# A nanobody at the helix and loop surface of a bacterial SCP domain

The target, a bacterial SCP domain-containing protein: MQSEWANRKLAPVFDEAIRQTINSLTVQPGSDEKINLTFKINNATAKPNYETEMLQMINTERQKRGLKPLVADPEMLQVARNHSQDMFAKGYFAHDDLEGKDPFDRMRAANIHFETAGENLALAQTVEIAHVNLMNSPGHRANILNPSFGRVGIGILDGGFYGLMISQEFRN

The starting binder, a nanobody of 113 residues: QVQLQESGGGLVQAGGSLRLSCAASGNISNIFFMGWYRQAPGKEREFVAAIERSGRTNYADSVKGRFTISRDNAKNTVYLQMNSLKPEDTAVYYCASIDEDYWGQGTQVTVSS

Backbone model:
Amino acid sequence: MQSEWANRKLAPVFDEAIRQTINSLTVQPGSDEKINLTFKINNATAKPNYETEMLQMINTERQKRGLKPLVADPEMLQVARNHSQDMFAKGYFAHDDLEGKDPFDRMRAANIHFETAGENLALAQTVEIAHVNLMNSPGHRANILNPSFGRVGIGILDGGFYGLMISQEFRN
Amino acid sequence: QVQLQESGGGLVQAGGSLRLSCAASGNISNIFFMGWYRQAPGKEREFVAAIERSGRTNYADSVKGRFTISRDNAKNTVYLQMNSLKPEDTAVYYCASIDEDYWGQGTQVTVSS
């Protein structure tokens, strides 16, 4: 049950010797796993340019496979940024927030309608590192390449030394 | 590695039906989407249909209502039932694992007018 990815990623973020290497943290889509961070960041800055770059990377992957490109979704952008900010501010990394709300609860609270939806999360030093690691993870890659999705909001907050907190919120 | 083997192609008259099969073998545990693409002469390969492990399906607009994708998890086989075939459906049909980039060798479907 414990995902291989979560186990693989715990040490790099929290171990000083490992901080000097490329690191990335993700949790499997749909997992109730929570990772406690050793830091909190209350005023991380949203990075719209990185959000746009990541969308372009996603759509490059989709175009290679004849899939419809995802369209930027301003409502999902807000959901994504809010969750990325909440994780930094409260020092956790998980799909469920500390009030027990899963991604679908947060989407519904924002009055967002969907037939199908998904979420990917990453904490990584660069957009490129995050993208590569998400694509190398079958569950995360499945969200990026889901033929039923048409829209995405990507919320990237810059935590400086601690990297970029990234939420990808997909819907049809 | 994953091997995908299509079968069921052939010649059929317009209005007819064919059923394609795609048997998957190897390490398939990480495949979330199986599907069908097609390529007509001189055209780009195009998406036809996909089925998730959960059973959710997705179809290209050009085939919606005429084609049905299904799966038999016990046999690791995906099927494409093609009804009301038109000459425009003539193509090589490829089975693919959309999320893992595995491709079959293709099977020819020819729809005569």
């Amino acid at each position: 049950m414990q995902s291989e990815w979560a186990n693989r990623k715990l040490a790099p973020v929290f171990d000083e010797a490992i901080r000097q290497t490329i690191n990335s943290l993700t949790v499997q889509p749909g997992s109730d796993e929570k990772i406690n961070l050793t830091f909190k960041i209350n005023n991380a800055t949203a990075k719209p340019n990185y959000e746009t770059e990541m969308l372009q990377m996603i759509n490059t992957e989709r175009q290679k496979r004849g899939l419809k490109p995802l369209v930027a979704d301003p409502e999902m952008l807000q959901v994504a940024r809010n969750h990325s900010q909440d994780m930094f501010a409260k020092g956790y990394f998980a799909h469920d927030d500390l009030e027990g709300k899963d991604p679908f609860d947060r989407m519904r609270a924002a009055n967002i309608h969907f037939e199908t939806a998904g979420e990917n999360l990453a904490l990584a030093q660069t957009v490129e590192i995050a993208h590569v690691n998400l694509m190398n993870s079958p569950g995360h890659r499945a969200n990026i390449l889901n033929p039923s999705f048409g829209r995405v909001g990507i919320g990237i907050l810059d935590g400086g030394f601690y990297g970029l907190m990234i939420s990808q919120e997909f819907r049809n | 590695q994953v091997q995908l083997q299509e079968s069921g192609g052939g010649l059929v008259q317009a209005g007819g039906s064919l059923r394609l099969s795609c048997a998957a073998s190897g390490n398939i545990s990480n495949i979330f989407f199986m599907g069908w693409y097609r390529q007509a002469p001189g055209k780009e390969r195009e998406f036809v249909a996909a089925i998730e492990r959960s059973g959710r399906t997705n179809y290209a607009d050009s085939v919606k209502g005429r084609f049905t994708i299904s799966r038999d998890n016990a046999k690791n086989t995906v099927y494409l039932q093609m009804n009301s075939l038109k000459p425009e459906d003539t193509a090589v049909y490829y089975c693919a694992s959309i999320d893992e980039d595995y491709w079959g060798q293709g099977t020819q479907v020819t729809v005569s007018s």

The site joins two stretches of the target. One supplies the helical residue R65 and the loop residue L67. The other runs along a helix bearing P138, G139, R141, A142 and L145, then into a loop at N146, P147 and S148. Numbering is sequential along each chain and follows no antibody scheme.

In the starting binder, N30, F32 and F33 of CDR1 cover the target from P138 to P147, and A50 and N58 of CDR2 also meet P147. Framework residues Y37 and F47 lie against target R65 and L67, respectively. CDR3 places I98 beside that leucine and directs D99, E100 and D101 toward the two arginines. All structures and binding outcomes here are computed predictions, not measurements.

## The CDR3 edge at target R141

The first mutant carries E100→Q in CDR3, and predicted binding to the target goes up. The glutamate forms a salt bridge with target R141, whereas the glutamine only brushes R141 and P138. The contacts alone do not explain the gain. One possibility is that the ion pair fails to repay the cost of placing a charge between two other acidic binder residues, D99 and D101. This mutant becomes the running best, and Q100 is carried forward.

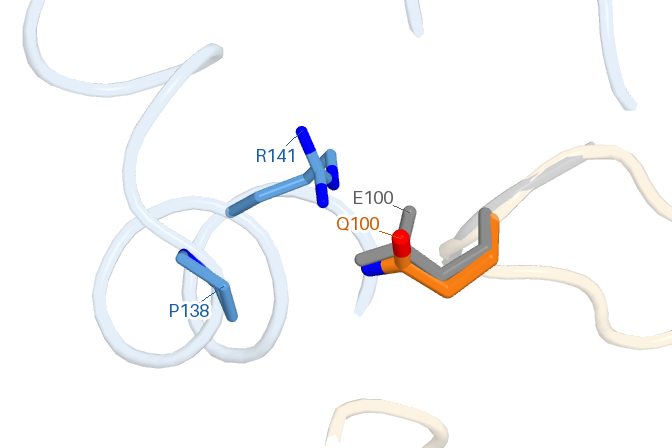
E100→Q beside target P138 and R141, with the old side chain in gray, the new one in orange and target residues in blue. Each close-up shows one of several predicted models, with close polar atoms joined by dashes; the discussion ignores those that don't recur across predictions.

## CDR1 and CDR2 between the target prolines

The double replacement F33→K/N58→Y is a probable impairment, and a large one. In the running best, F33 rests against target A142, N146 and P147, while N58 touches P147 and hydrogen bonds to its backbone. The mutant cannot be placed reliably on the target, so its contacts are unknown. Lysine exchanges a flat ring for a flexible, charged chain, and tyrosine adds bulk near the proline; either could be responsible.

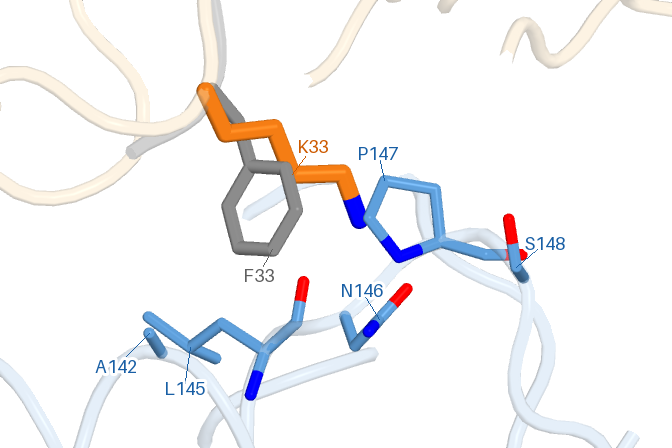
F33→K, with the mutant laid onto the earlier design's pose, near target A142, L145, N146, P147 and S148.

Modeling suggests that with F32→S/F33→M the binder loses much of its affinity. The two CDR1 rings cover a continuous strip of the target, F32 over P138, G139 and A142, and F33 from A142 to P147. No dependable binding geometry emerges without them. Small residues and prolines offer a shallow surface that rings can cover well, and serine and methionine together probably cover too little of it.

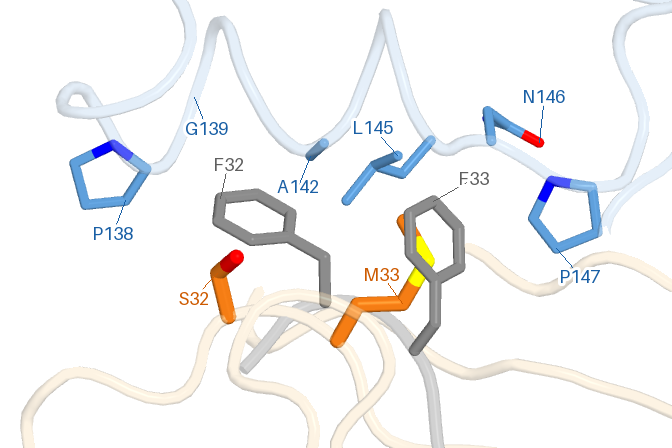
F32→S/F33→M with target P138, G139, A142, L145, N146 and P147.

## The rim around target P138

With Q100→I, predicted binding deteriorates versus the running best. Glutamine grazes target P138 and R141, and isoleucine keeps only a faint contact with R141. A hydrophobic side chain seems to find little to bury here. Since glutamine also outperforms glutamate, this edge of CDR3 appears to suit a polar but uncharged residue.

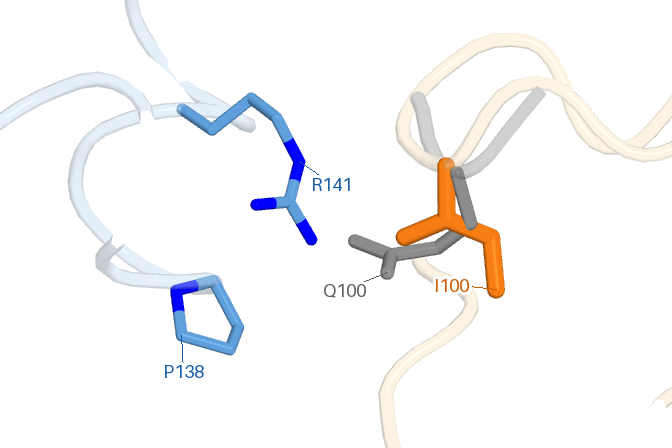
Q100→I beside target P138 and R141.

The modelled affinity conferred by N30→V trails that of the running best. This CDR1 asparagine sits against target P138, which valine scarcely reaches. Binder A50 also loses its contact with target P147, suggesting that a branched side chain at one end of the interface can alter the fit at the other.

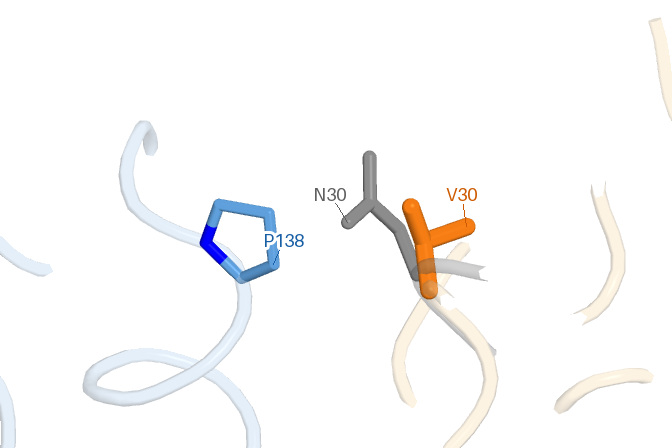
N30→V next to target P138.

## CDR3 against target R65 and L67

Predicted affinity for the I98→Q/D101→E mutant goes down sharply. In the running best, I98 makes a nonpolar contact with target L67, and D101 forms a salt bridge with target R65. The mutant's placement is too uncertain to assign contacts. Glutamine brings a polar amide to a hydrophobic position, and glutamate keeps the charge but extends it by one carbon. Their effects cannot be separated.

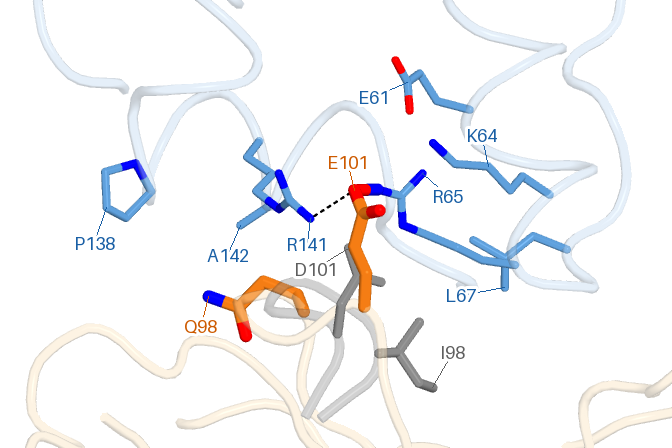
I98→Q/D101→E with target residues including R65, L67 and R141.

If I98→L is made alone, predicted binding falls steeply. Leucine gives up the contact with target L67 and only skims R65, L145 and P147. Binder F47 gains a contact with target P147, which evidently does not compensate. Because the two isomers match in size and are both hydrophobic, the result points to shape: branching close to the backbone seems to fit isoleucine to this spot.

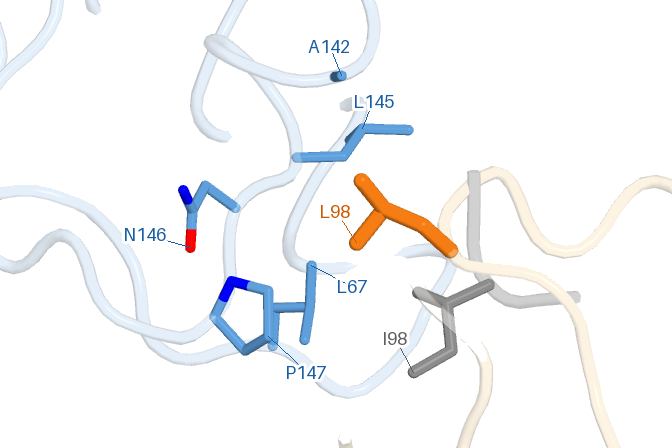
I98→L among target L67, A142, L145, N146 and P147.

## The target loop from N146 to S148 and its neighbors

The pair F33→Y/N58→T is a probable wash for binding. Tyrosine retains the ring contacts with target A142, N146 and P147 and adds hydrogen bonds to N146 and the A142 backbone. Threonine stays against target P147 but hydrogen bonds to S148 instead of the proline backbone. Polar groups must shed water to form such bonds, which may explain why they bring no net gain. Neither replacement is adopted from this mutant.

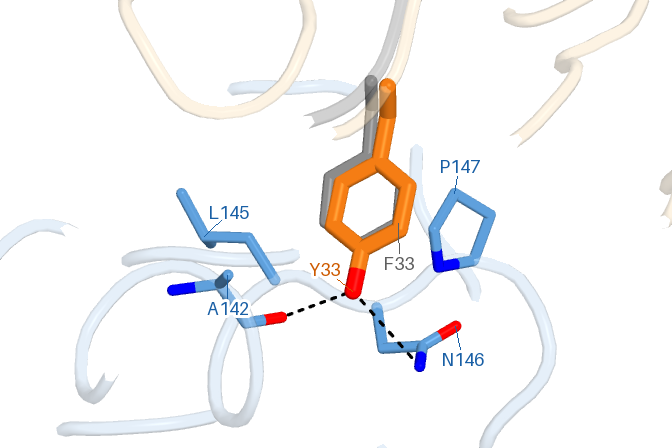
F33→Y against target A142, L145, N146 and P147.

Upon F33→M/I98→F, the modelled binder loses a great deal of affinity. The original residues cover target A142, N146, P147 and L67, but the mutant yields no trustworthy complex. Moving a ring from CDR1 to CDR3 keeps both positions hydrophobic, so nonpolar character alone appears insufficient.

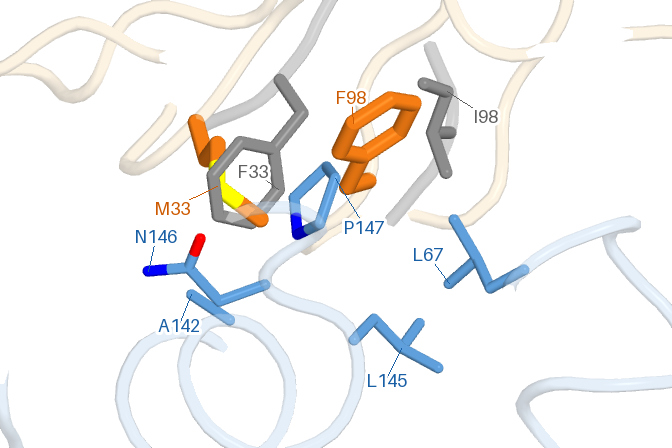
F33→M/I98→F with target L67, A142, L145, N146 and P147.

With R56→Q/Q100→E, computed binding deteriorates greatly versus the running best. In CDR2, R56 leans on the target loop residue T116, whereas glutamine instead hydrogen bonds to target S148. E100 restores the salt bridge to target R141. That reversal undoes the earlier gain and probably accounts for some of the decline; leaving T116 may add to it.

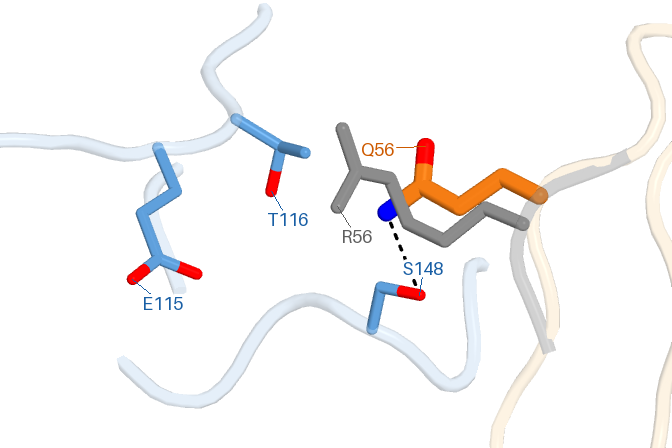
R56→Q near target E115, T116 and S148.

## The target helix and the surface around P147

The predicted affinity conferred by F32→W/D99→M falls far short of the running best. F32 ordinarily lies over target P138, G139 and A142, and the backbone of D99 hydrogen bonds to target R141. No reliable arrangement is found for the mutant. Tryptophan may be too large for this part of the helix. Methionine could in principle keep a backbone bond, but losing the aspartate may change how CDR3 presents it.

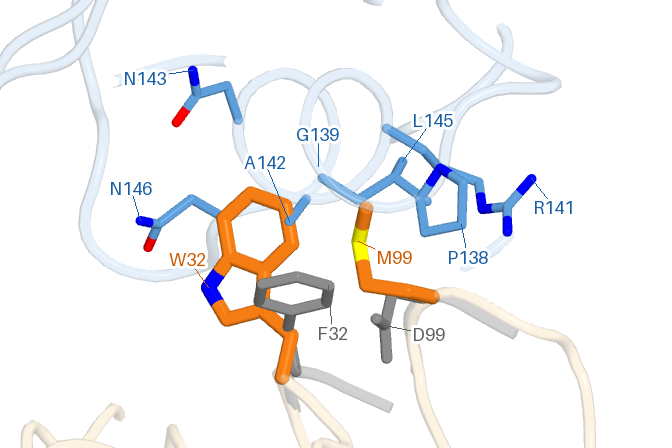
F32→W/D99→M, with the mutant laid onto the earlier design's pose, near target residues including P138, G139, R141 and A142.

Predicted affinity for the A50→V mutant goes down. Both alanine and valine touch target P147 from CDR2, but with valine, binder F47 loses target L67 and binder N58 no longer rests against P147. The two extra methyl groups plausibly act as a wedge, preserving the local contact while holding neighboring ones apart.

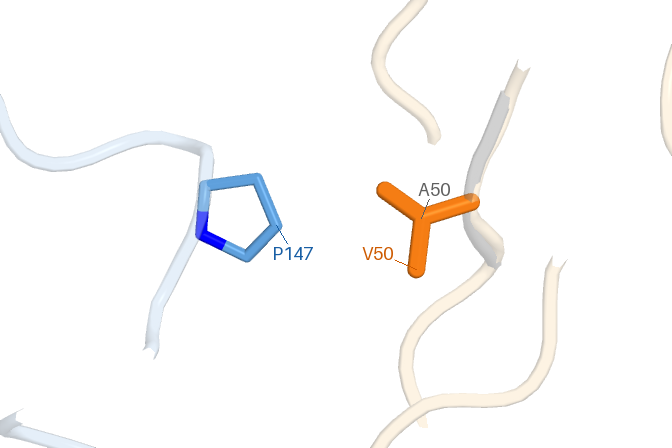
A50→V at target P147, with the old binder laid onto the new pose.

If F33→R/E52→D is made in this binder, expected binding goes down. In the running best, F33 covers target A142, N146 and P147, and E52 of CDR2 hydrogen bonds to target S148. The mutant docks differently. R33 lies against target T21, Q125 and F161, with hydrogen bonds to T21 and to the backbones of T21 and F161, while D52 touches F161 and bonds to its backbone. These contacts belong to another surface, suggesting that the pair fits the original site poorly.

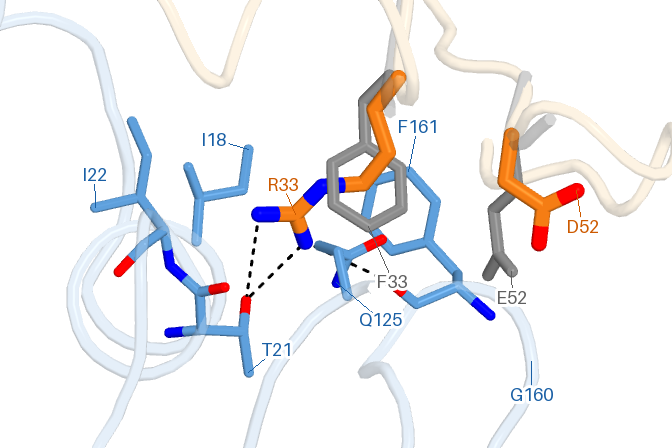
F33→R/E52→D, with the old binder laid onto the new pose, near target residues including T21, Q125 and F161.

F33→Y on its own is predicted to be a wash. The ring keeps the contacts of phenylalanine, reaches target L145, and again hydrogen bonds to N146 and the A142 backbone. Meanwhile, binder N58 trades its hydrogen bond to the target P147 backbone for one to S148. Position 33 thus seems to accept a hydroxyl without benefiting from it, and the running best keeps phenylalanine.

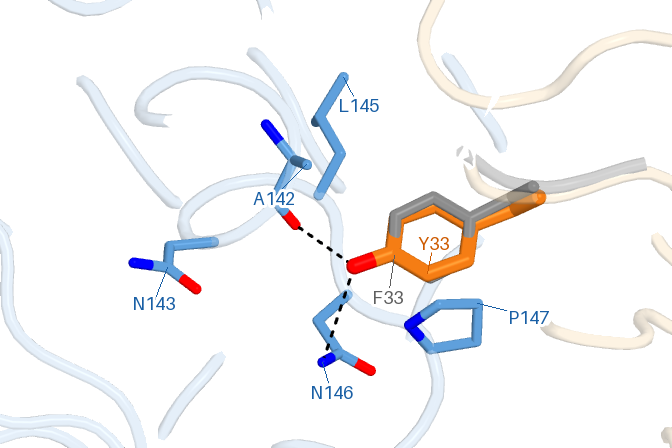
F33→Y beside target A142, N143, L145, N146 and P147.

Modeling indicates that N30→G/D99→L costs the binder much of its affinity. N30 normally meets target P138, and D99 bonds through its backbone to target R141; where the mutant sits is unresolved. Glycine removes a side chain and may loosen CDR1, while leucine removes a charge from CDR3. Both nonpolar replacements at position 99 accompany large losses, though neither is tested alone.

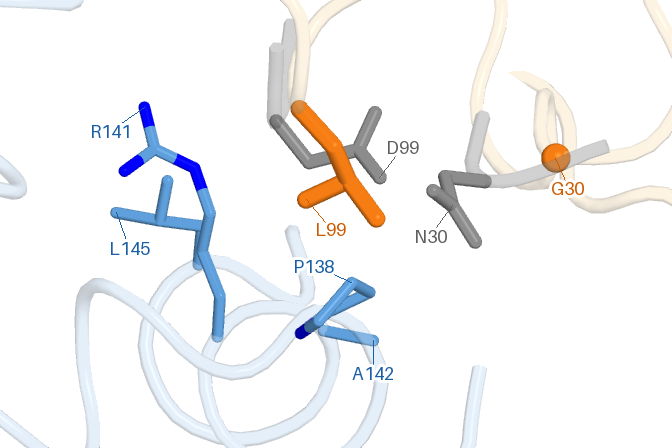
N30→G/D99→L with target P138, R141, A142 and L145.

With F32→H/N58→T, predicted binding improves over the running best. Histidine keeps a ring against target P138 and A142 but gives up G139. Threonine remains on target P147 and exchanges the backbone hydrogen bond there for one to S148. Elsewhere, binder D99 gains contact with target L145, and binder E52 loses its bond to S148.

A smaller, more polar ring may let the binder settle better on the helix. N58→T makes little difference alongside Y33, which hints at a role for histidine but does not isolate it. Both replacements join Q100 in the new running best.

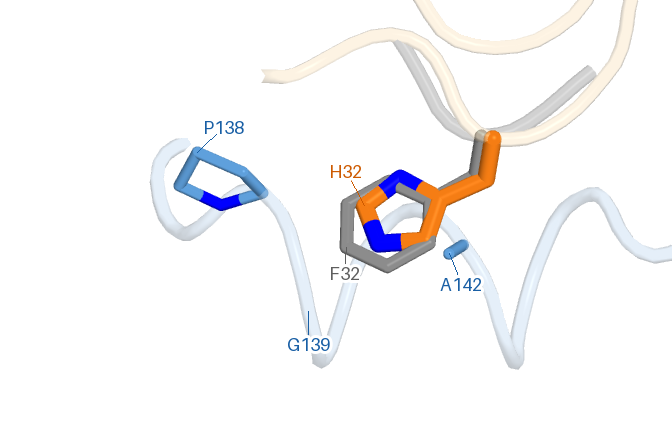
F32→H against target P138, G139 and A142.

## The target arginines and the CDR2 flank

The computed affinity conferred by N30→D/D101→E trails that of the new running best by a wide margin. In that design, N30 touches target P138, and D101 forms salt bridges with both R65 and R141 of the target. The mutant has no well-defined position on the target. Aspartate adds a charge beside a nonpolar proline, and the longer glutamate may misalign the two bridges. D101→E now appears in two large losses, each time with a partner that could share the blame.

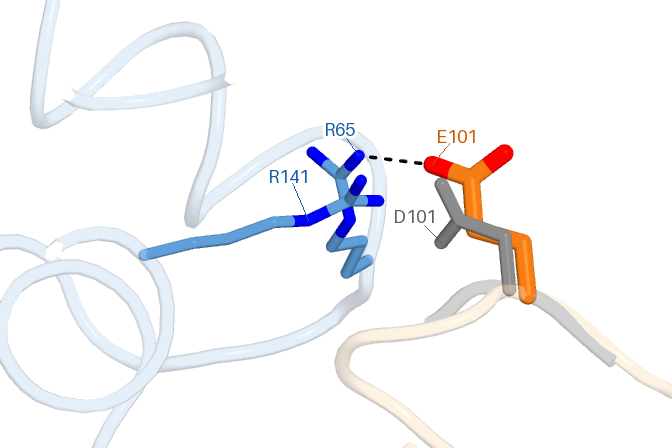
D101→E with target R65 and R141.

Predicted affinity for the E52→S/R56→I mutant goes up. By this stage E52 makes only glancing contact with target N146, and serine has no consistent partner. Isoleucine takes over the arginine's contact with target T116, while binder T58 loses its hydrogen bond to target S148. No added contact explains the improvement. Removing two charges that form no salt bridge with the target may ease the burial of CDR2, and isoleucine may suit the methyl group of T116. Both replacements are kept.

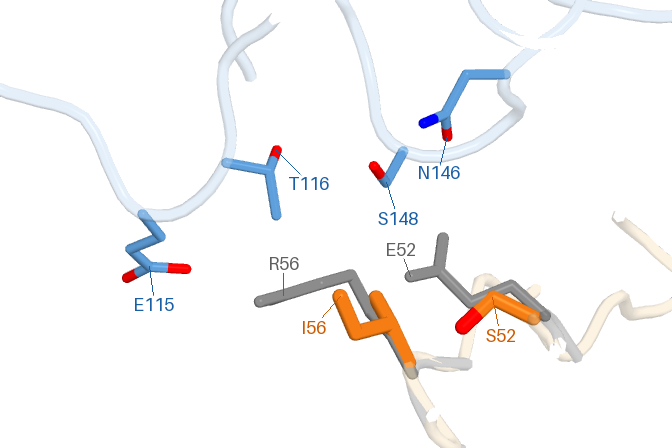
E52→S/R56→I near target E115, T116, N146 and S148.

## The interface as a whole

The best design overall carries F32→H/E52→S/R56→I/N58→T/E100→Q. It is predicted to bind far better than the starting nanobody, and its interface is modelled with confidence.

Its sequence: QVQLQESGGGLVQAGGSLRLSCAASGNISNIHFMGWYRQAPGKEREFVAAISRSGITTYADSVKGRFTISRDNAKNTVYLQMNSLKPEDTAVYYCASIDQDYWGQGTQVTVSS

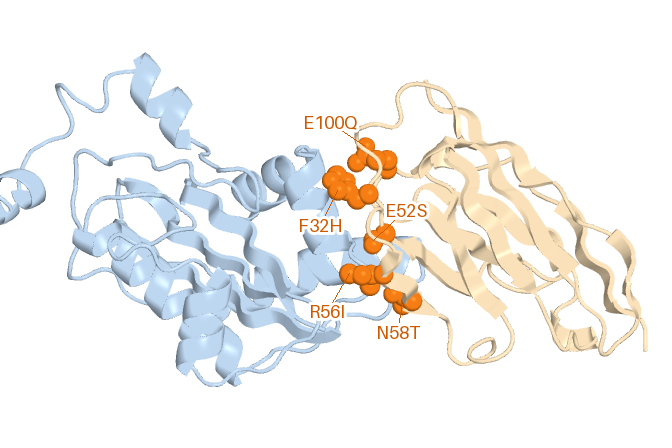
The whole final complex, with the target in pale blue, the binder in pale orange and the side chains that differ from the start as orange spheres.

The predictions favor a binder that lays two rings along the target from P138 to P147: histidine at position 32, in combination with T58, and phenylalanine at 33, where tyrosine does about as well. Beside them, they favor N30 against target P138 and a small alanine at 50 against target P147. In CDR3, they favor isoleucine at 98 for target L67, with aspartates at 99 and 101 engaging the target arginines. Framework Y37 and F47 also contact target R65 and L67, although alternatives there are untested.

At the margins, the predictions favor uncharged side chains, with glutamine at 100 and the pairing of S52 with I56. They disfavor valine at 30 or 50, leucine at 98 and isoleucine at 100. On the less direct evidence of double mutants, they also disfavor removing the ring at 33, placing serine or tryptophan at 32, making 99 nonpolar or lengthening 101. On this surface, predicted binding appears to depend more on side-chain shape and fit than on additional hydrogen bonds or salt bridges.